Interviewer: What surface does this nanobody cover?

Designer: A patch made mostly of strands and loops on a cupin type-1 domain-containing protein from Nitrososphaerota. All structures and outcomes here come from comparing computed models, not from measurement.

Interviewer: The target sequence is: MQKSNIRQIALDQSMLHYFKGRVEIKKMVTDALTKEVETFLVTFIDGARTKLHYHETDQVLIAAEGKGIVVVQTGVKMEDDTAATVKMDDVHYLNEGDFVCVPAYKWHWHGAVKGSNFAHYQIKKPGRTVWLEQ

The starting nanobody, numbered sequentially rather than by an antibody scheme, is: QVQLVESGGGLVQAGGSLRLSCAASGSISSINLMGWYRQAPGKQRELVAAITRGGSTSYGDFVKGRFTISRGNAKNTVYLQMNSLSVEDTAVYYCAAMTSGDDDEIRYYWGQGTQVTVSS

Predicted starting complex, target first:
Amino acid sequence: MQKSNIRQIALDQSMLHYFKGRVEIKKMVTDALTKEVETFLVTFIDGARTKLHYHETDQVLIAAEGKGIVVVQTGVKMEDDTAATVKMDDVHYLNEGDFVCVPAYKWHWHGAVKGSNFAHYQIKKPGRTVWLEQ
Amino acid sequence: QVQLVESGGGLVQAGGSLRLSCAASGSISSINLMGWYRQAPGKQRELVAAITRGGSTSYGDFVKGRFTISRGNAKNTVYLQMNSLSVEDTAVYYCAAMTSGDDDEIRYYWGQGTQVTVSS
């Protein structure tokens, strides 16, 4: 078993295009180490946020600092037999110590509240992520 | 508005292969994901395969490597190659597309479906 300290982890530069605004990403446990769990620390500066996305696995967010917001798909509004609009009505504000589990396959975004910073840990099983506006 | 037209369904013997096609028309530049769902009588619609604009694919657990989703050259057509078919694969197969507009609005569109029947 190898101990690591997050203060010594370099900022990731490979994922920045999946965000709006300034973010800092530290990859802690990755699929290079294990296939069972993935953990990151993500810091959002001055209202920054993720782009809209979903994961193939459940994602736990644990608020570490600041004020965050998470917006999650609740369902669809049927327009007719062949079309639907996705509803994004599940909104939660996160303060330090709050945690949520974003279910797999739900469209969502999260980040810092406007004018605030926000940092969170994420925990999920490694898996694919589908991003909007790539 | 996106319209989806499926083709390629039909009757096939167990162990056989079938290739489904789906053509999208309308506001196709906004499509971020296309895929296939299926529904057998009395069962819920379930994901078969999906492919993103960037080419990433995903499959339902029951596929077990037997099916392959691919995109045509124009990116408005997707195909589902189905191999090693069994009676349990009998269902109506629906093409689906997901679009996004300004303000992160997400819409899903479905075709009318194409019947796949696998005989023993």

The baseline is always the best design so far. How does S100N, in CDR3, compare with it?

Designer: The start has no reliable pose, so binder Ser100 has no assignable partners. The variant probably matches the baseline. Swapping these small polar residues leaves the placement unresolved, and serine stays.

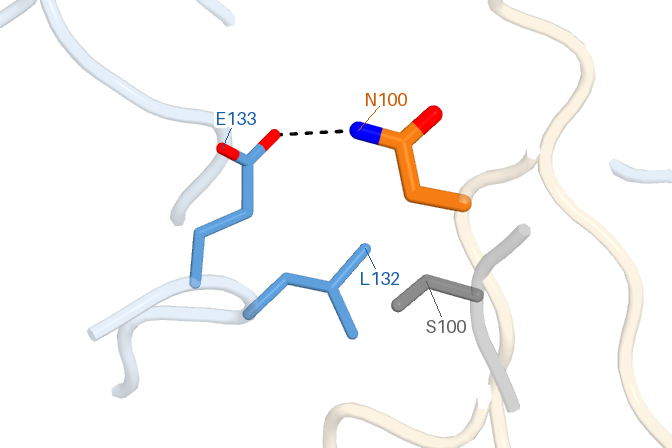
S100N near target Leu132 and Glu133, with the old side chain gray, the new one orange and target residues blue. The close-ups each come from a single predicted structure, whose polar contacts are dashed; some don't hold up in repeat predictions, and the text doesn't count them.

Interviewer: Would it bind better or worse with N32H in CDR1 plus R107S and Y109F in CDR3?

Designer: The original contacts are again unknown. Worse, the prediction says. With no trustworthy pose, I cannot blame any one edit.

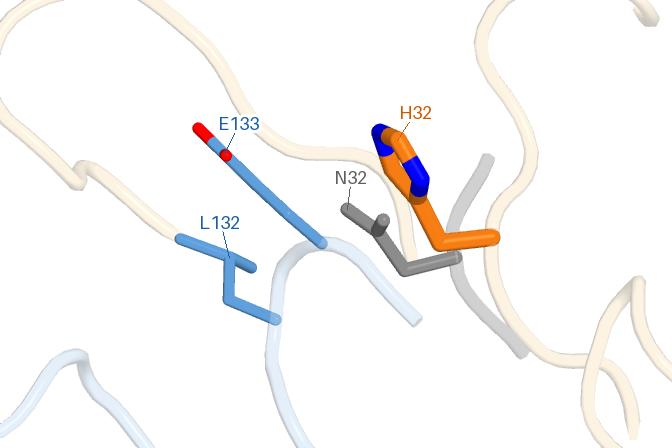
N32H near target Leu132 and Glu133.

Interviewer: Does binding go down with N32V alone?

Designer: Binder Asn32 has no defined partners, but yes, predicted binding falls. The pose stays uncertain, so a preference for the polar amide over valine is only an inference.

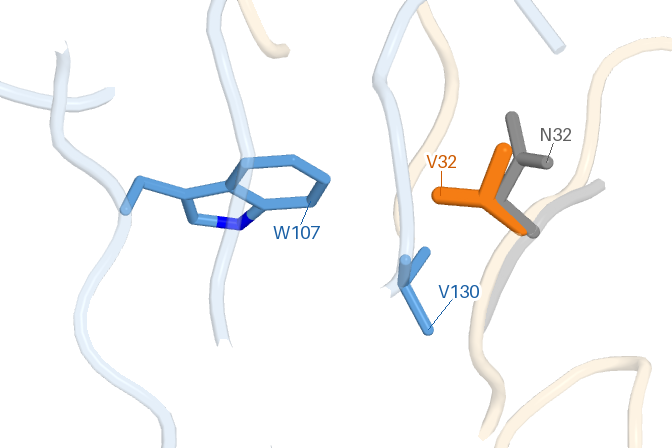
N32V near target Trp107 and Val130, with the old binder laid onto the new pose.

Interviewer: How does S58M, in CDR2, affect the binder?

Designer: Binder Ser58 cannot be placed reliably. The variant probably performs like the baseline. Methionine does settle against target Tyr54 and Tyr105, plausible partners for a nonpolar chain, but the edit is not kept.

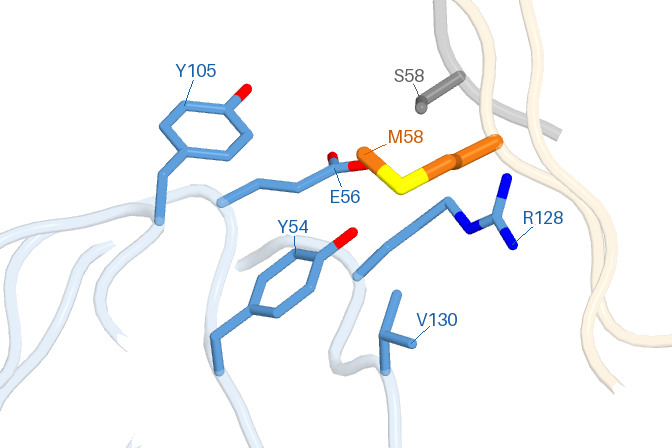
S58M among target Tyr54, Glu56 and Tyr105.

Interviewer: Better or worse with S58R, R107I and Y108W?

Designer: None of the old residues has dependable contacts. Worse, apparently. The model stays unsettled and offers no explanation.

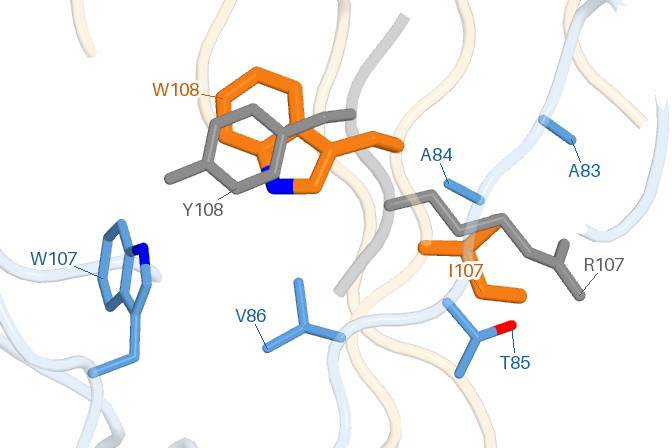
Y108W and R107I beside target Ala84, Thr85, Val86 and Trp107.

Interviewer: Does binding drop after S56Q, in CDR2?

Designer: Binder Ser56 also lacks known partners. No, predicted binding rises sharply, and this becomes the baseline. The binder now has a defined pose, with Gln56 hydrogen-bonding to target Gln134. The longer polar side chain may reach the target's terminal segment where serine cannot.

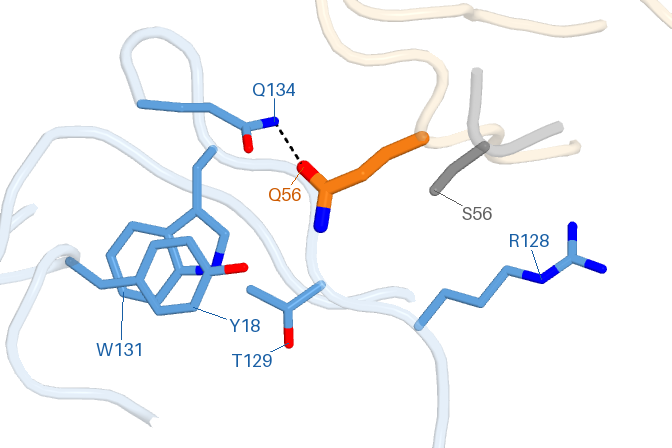
S56Q near target Trp131 and Gln134.

Interviewer: Evaluate T57G, S100R and Y108H against that baseline.

Designer: Binder Thr57, in CDR2, grazes target Arg128 and Val130, while Ser100 rests on target Leu132 and hydrogen-bonds to Glu133. Binder Tyr108 covers target Val76 and Val86, pairs backbones with Ala84 and hydrogen-bonds to Trp107. The variant probably falls far short, and the pose becomes unreliable. Extra flexibility, a bulky charge or reduced nonpolar cover could each contribute.

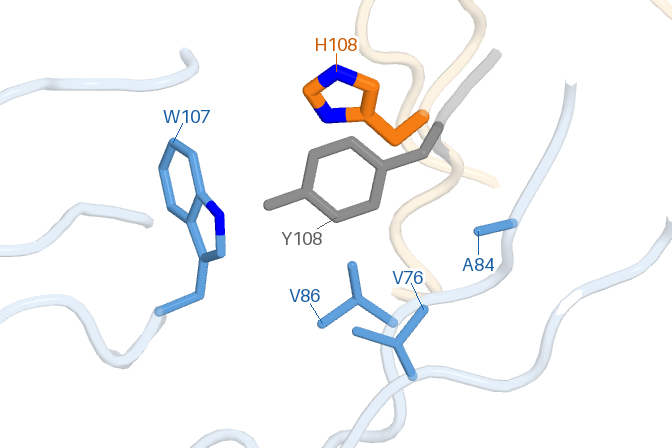
Y108H among target Val76, Ala84, Val86 and Trp107.

Interviewer: Would the nanobody bind more or less tightly after R107Y?

Designer: Binder Arg107 hydrogen-bonds to target Thr85. Neither, predicted binding is similar. Tyrosine leans on that threonine instead, suggesting the hydrogen bond is dispensable. Arginine stays.

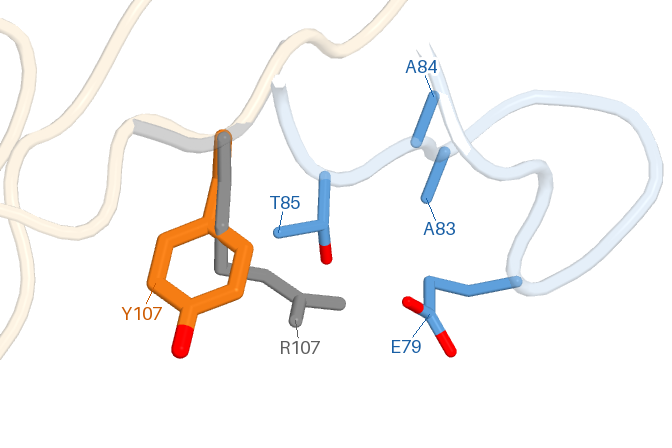
R107Y near target Glu79 and Thr85.

Interviewer: Does T52R, in CDR2, lower binding?

Designer: Binder Thr52 hydrogen-bonds to target Gln134. Yes, predicted binding drops steeply. Arginine bonds to the backbone of target Trp131 and Glu133 and lies against Trp131 and Gln134. But binder Ser58 loses target Tyr54, and framework Leu47 loses target Tyr105. Accommodating the long side chain may pull the binder off those tyrosines.

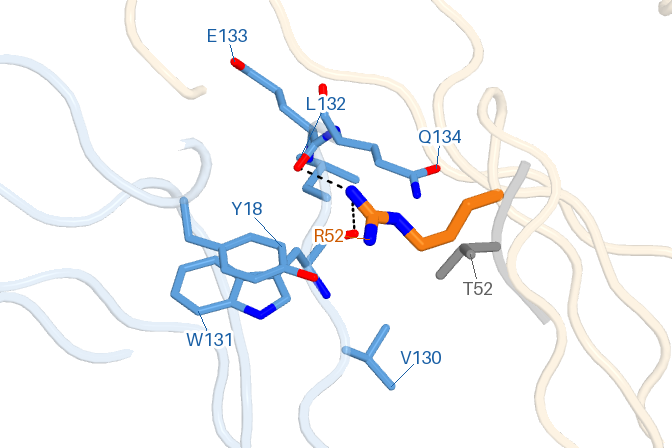
T52R beside target Trp131, Glu133 and Gln134.

Interviewer: How does Y108I measure up?

Designer: Binder Tyr108 has its contacts with target Val76, Val86, Ala84 and Trp107. The variant probably outperforms the baseline, and replaces it. Isoleucine keeps both valines and the backbone pairing, giving up the bond to Trp107. Binder Asn32 gains a bond to the target Trp131 backbone, while Gln56 loses its bond to target Gln134. An aliphatic side chain may sit more comfortably on these nonpolar strands.

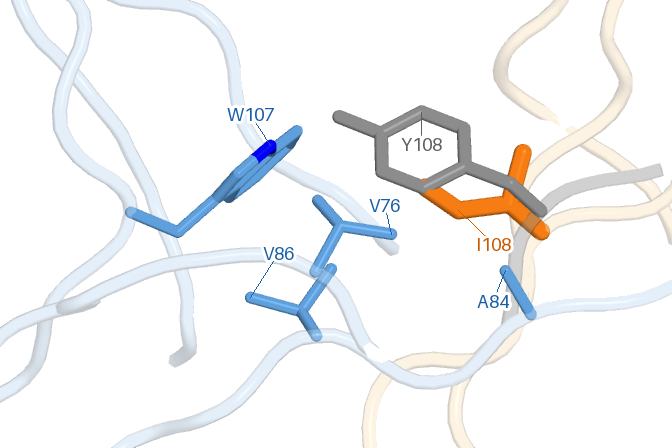
Y108I among target Val76, Ala84, Val86 and Trp107.

Interviewer: Better or worse after S58T, with M98I and S100L in CDR3?

Designer: Binder Ser58 hydrogen-bonds to target Tyr54 and Glu56, Met98 touches target Trp107, and Ser100 bonds to target Glu133. Worse, by prediction. Thr58 keeps its bonds and adds target Val130, Ile98 adds target Leu132, and Leu100 trades hydrogen bonds for packing against target Leu52, Leu132 and Glu133. Binder Asn32 loses its bond to target Trp131. Added contact evidently need not help, though no single edit can be blamed.

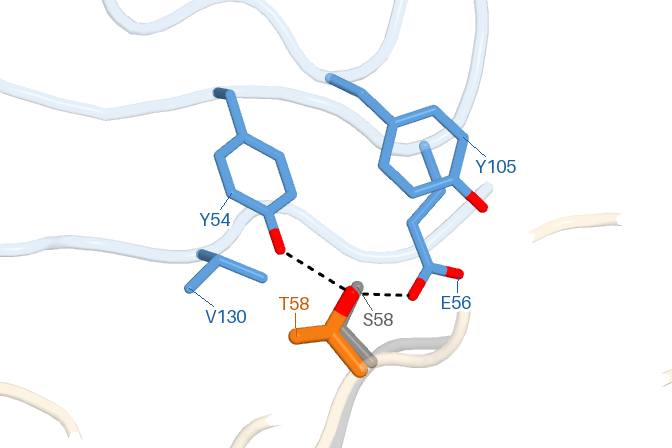
S58T among target Tyr54, Glu56 and Val130.

Interviewer: Does binding fall with I106L, in CDR3?

Designer: Binder Ile106 nestles among target Leu52, Val86, Trp107 and Leu132, pairing backbones with Val86. Yes, it is expected to fall. Leucine keeps everything except Leu52, while binder Met98 and Ile108 lose target Trp107 and Val76, respectively. This pocket seems sensitive to where the side chain branches.

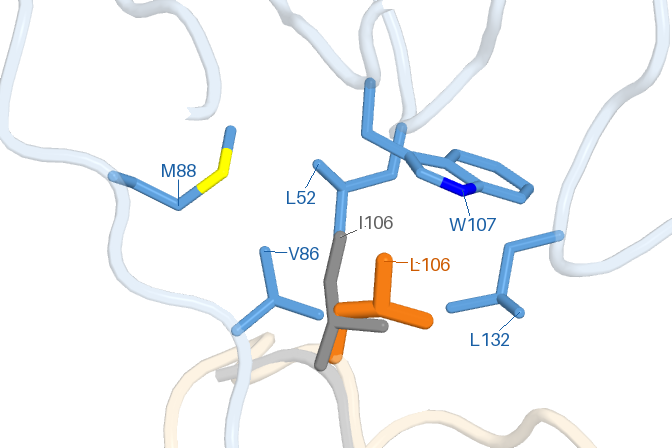
I106L among target Leu52, Val86, Trp107 and Leu132.

Interviewer: How does I108M compare?

Designer: Binder Ile108 touches target Val76 and Val86 and pairs with Ala84. The variant probably ties, so isoleucine stays. Methionine retains Val86 and the pairing but misses Val76, suggesting some freedom in aliphatic shape here.

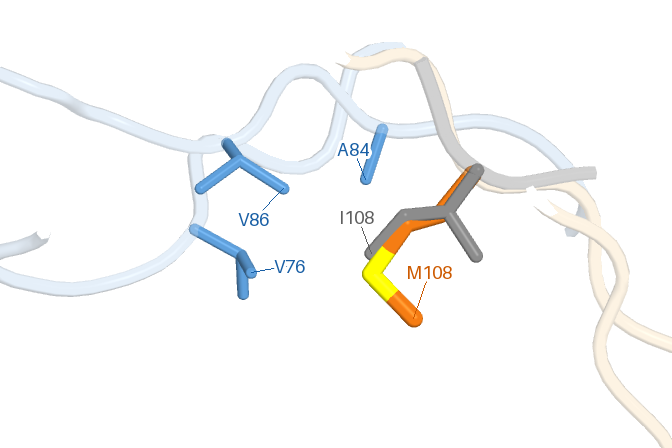
I108M beside target Val76, Ala84 and Val86.

Interviewer: Would R107V help or hurt?

Designer: In this baseline, binder Arg107 only brushes target Ala84. Neither, the predictions are similar. Valine skims target Ala84 and Thr85, so this side chain likely contributes little. The edit is not kept.

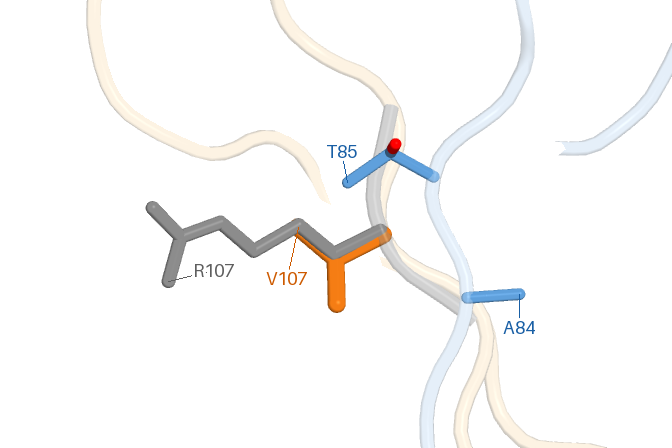
R107V beside target Ala84 and Thr85.

Interviewer: Does binding go down with R53A in CDR2, plus M98L and S100L?

Designer: Binder Arg53 hardly reaches target Gln134, Met98 rests on target Trp107, and Ser100 bonds to target Glu133. No, predicted binding goes up, and all three edits carry forward. Ala53 has no steady partner, Leu98 spans target Trp107 and Leu132, and Leu100 meets target Leu52, Leu132 and Glu133. Binder Gln56 now bonds to the target Trp131 backbone, although Asp104 sits near the like-charged target Glu133.

Nonpolar cover may help, but the losing variant with S100L makes much the same contacts. The difference could lie in leucine's shape at 98, keeping Ser58 or removing Arg53.

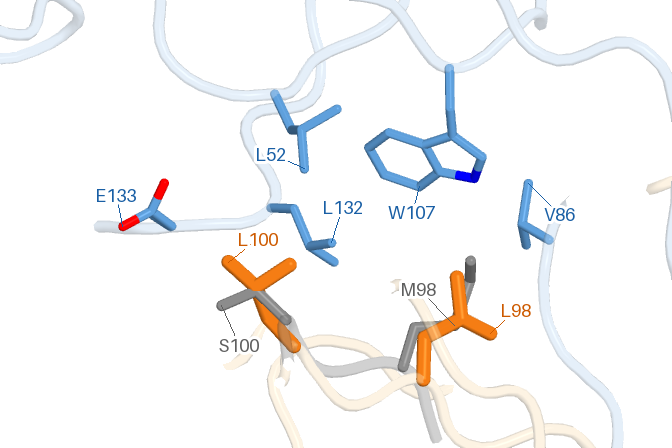
S100L and M98L among target Leu52, Trp107, Leu132 and Glu133.

Interviewer: Evaluate L33M in CDR1 with E105Y and Y109W in CDR3.

Designer: Binder Leu33, Glu105 and Tyr109 touch target Trp107, Thr85 and Ala83, respectively. The variant probably equals the baseline, which stands. Each replacement keeps its partner, and binder Tyr105 adds hydrogen bonds to target Glu79 and Thr85. Binder Arg107 gains a salt bridge to target Glu79, while Asp104 loses one to target Lys20. Gains and losses may cancel.

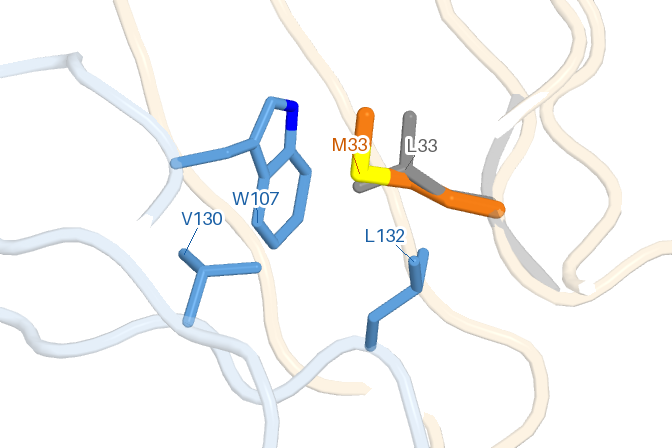
L33M near target Trp107, Val130 and Leu132.

Interviewer: Which design ranks best overall?

Designer: The one carrying R53A, S56Q, M98L, S100L and Y108I. It has a confidently modelled interface and is predicted to bind far better than the start. Its sequence is: QVQLVESGGGLVQAGGSLRLSCAASGSISSINLMGWYRQAPGKQRELVAAITAGGQTSYGDFVKGRFTISRGNAKNTVYLQMNSLSVEDTAVYYCAALTLGDDDEIRIYWGQGTQVTVSS

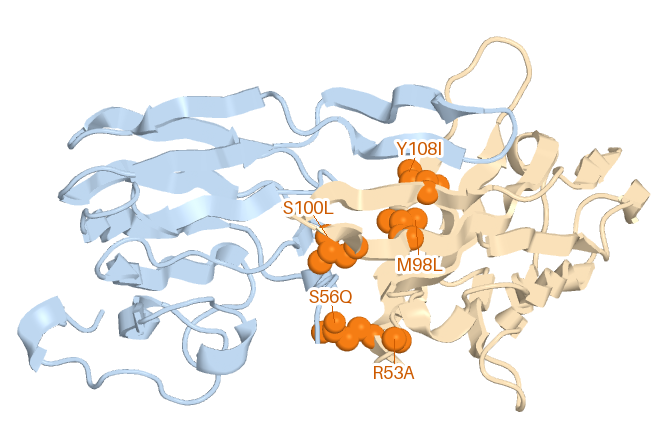
The whole final complex, with the target pale blue, the binder pale orange and side chains that differ from the start as orange spheres.

Interviewer: What does this target want from a binder?

Designer: The predictions favor backbone pairing supported by aliphatic side chains. Binder Ile106, Ile108 and framework Trp110 pair with target Val86, Ala84 and Thr82. Position 106 prefers isoleucine to leucine, while 108 accepts isoleucine or methionine. Binder leucines at 98 and 100 cover the patch of target Leu52, Trp107 and Leu132, though their benefit appears only together with R53A.

Around that core, the favored contacts are largely polar. Glutamine at binder position 56 gives the largest single predicted gain, Ser58 bonds to target Tyr54 and Glu56, and Asp104 forms salt bridges with target Lys20 and Arg49. Binder position 107 is tolerant. The models argue against arginine at binder position 52, valine at 32, and assuming that extra contacts make a better interface.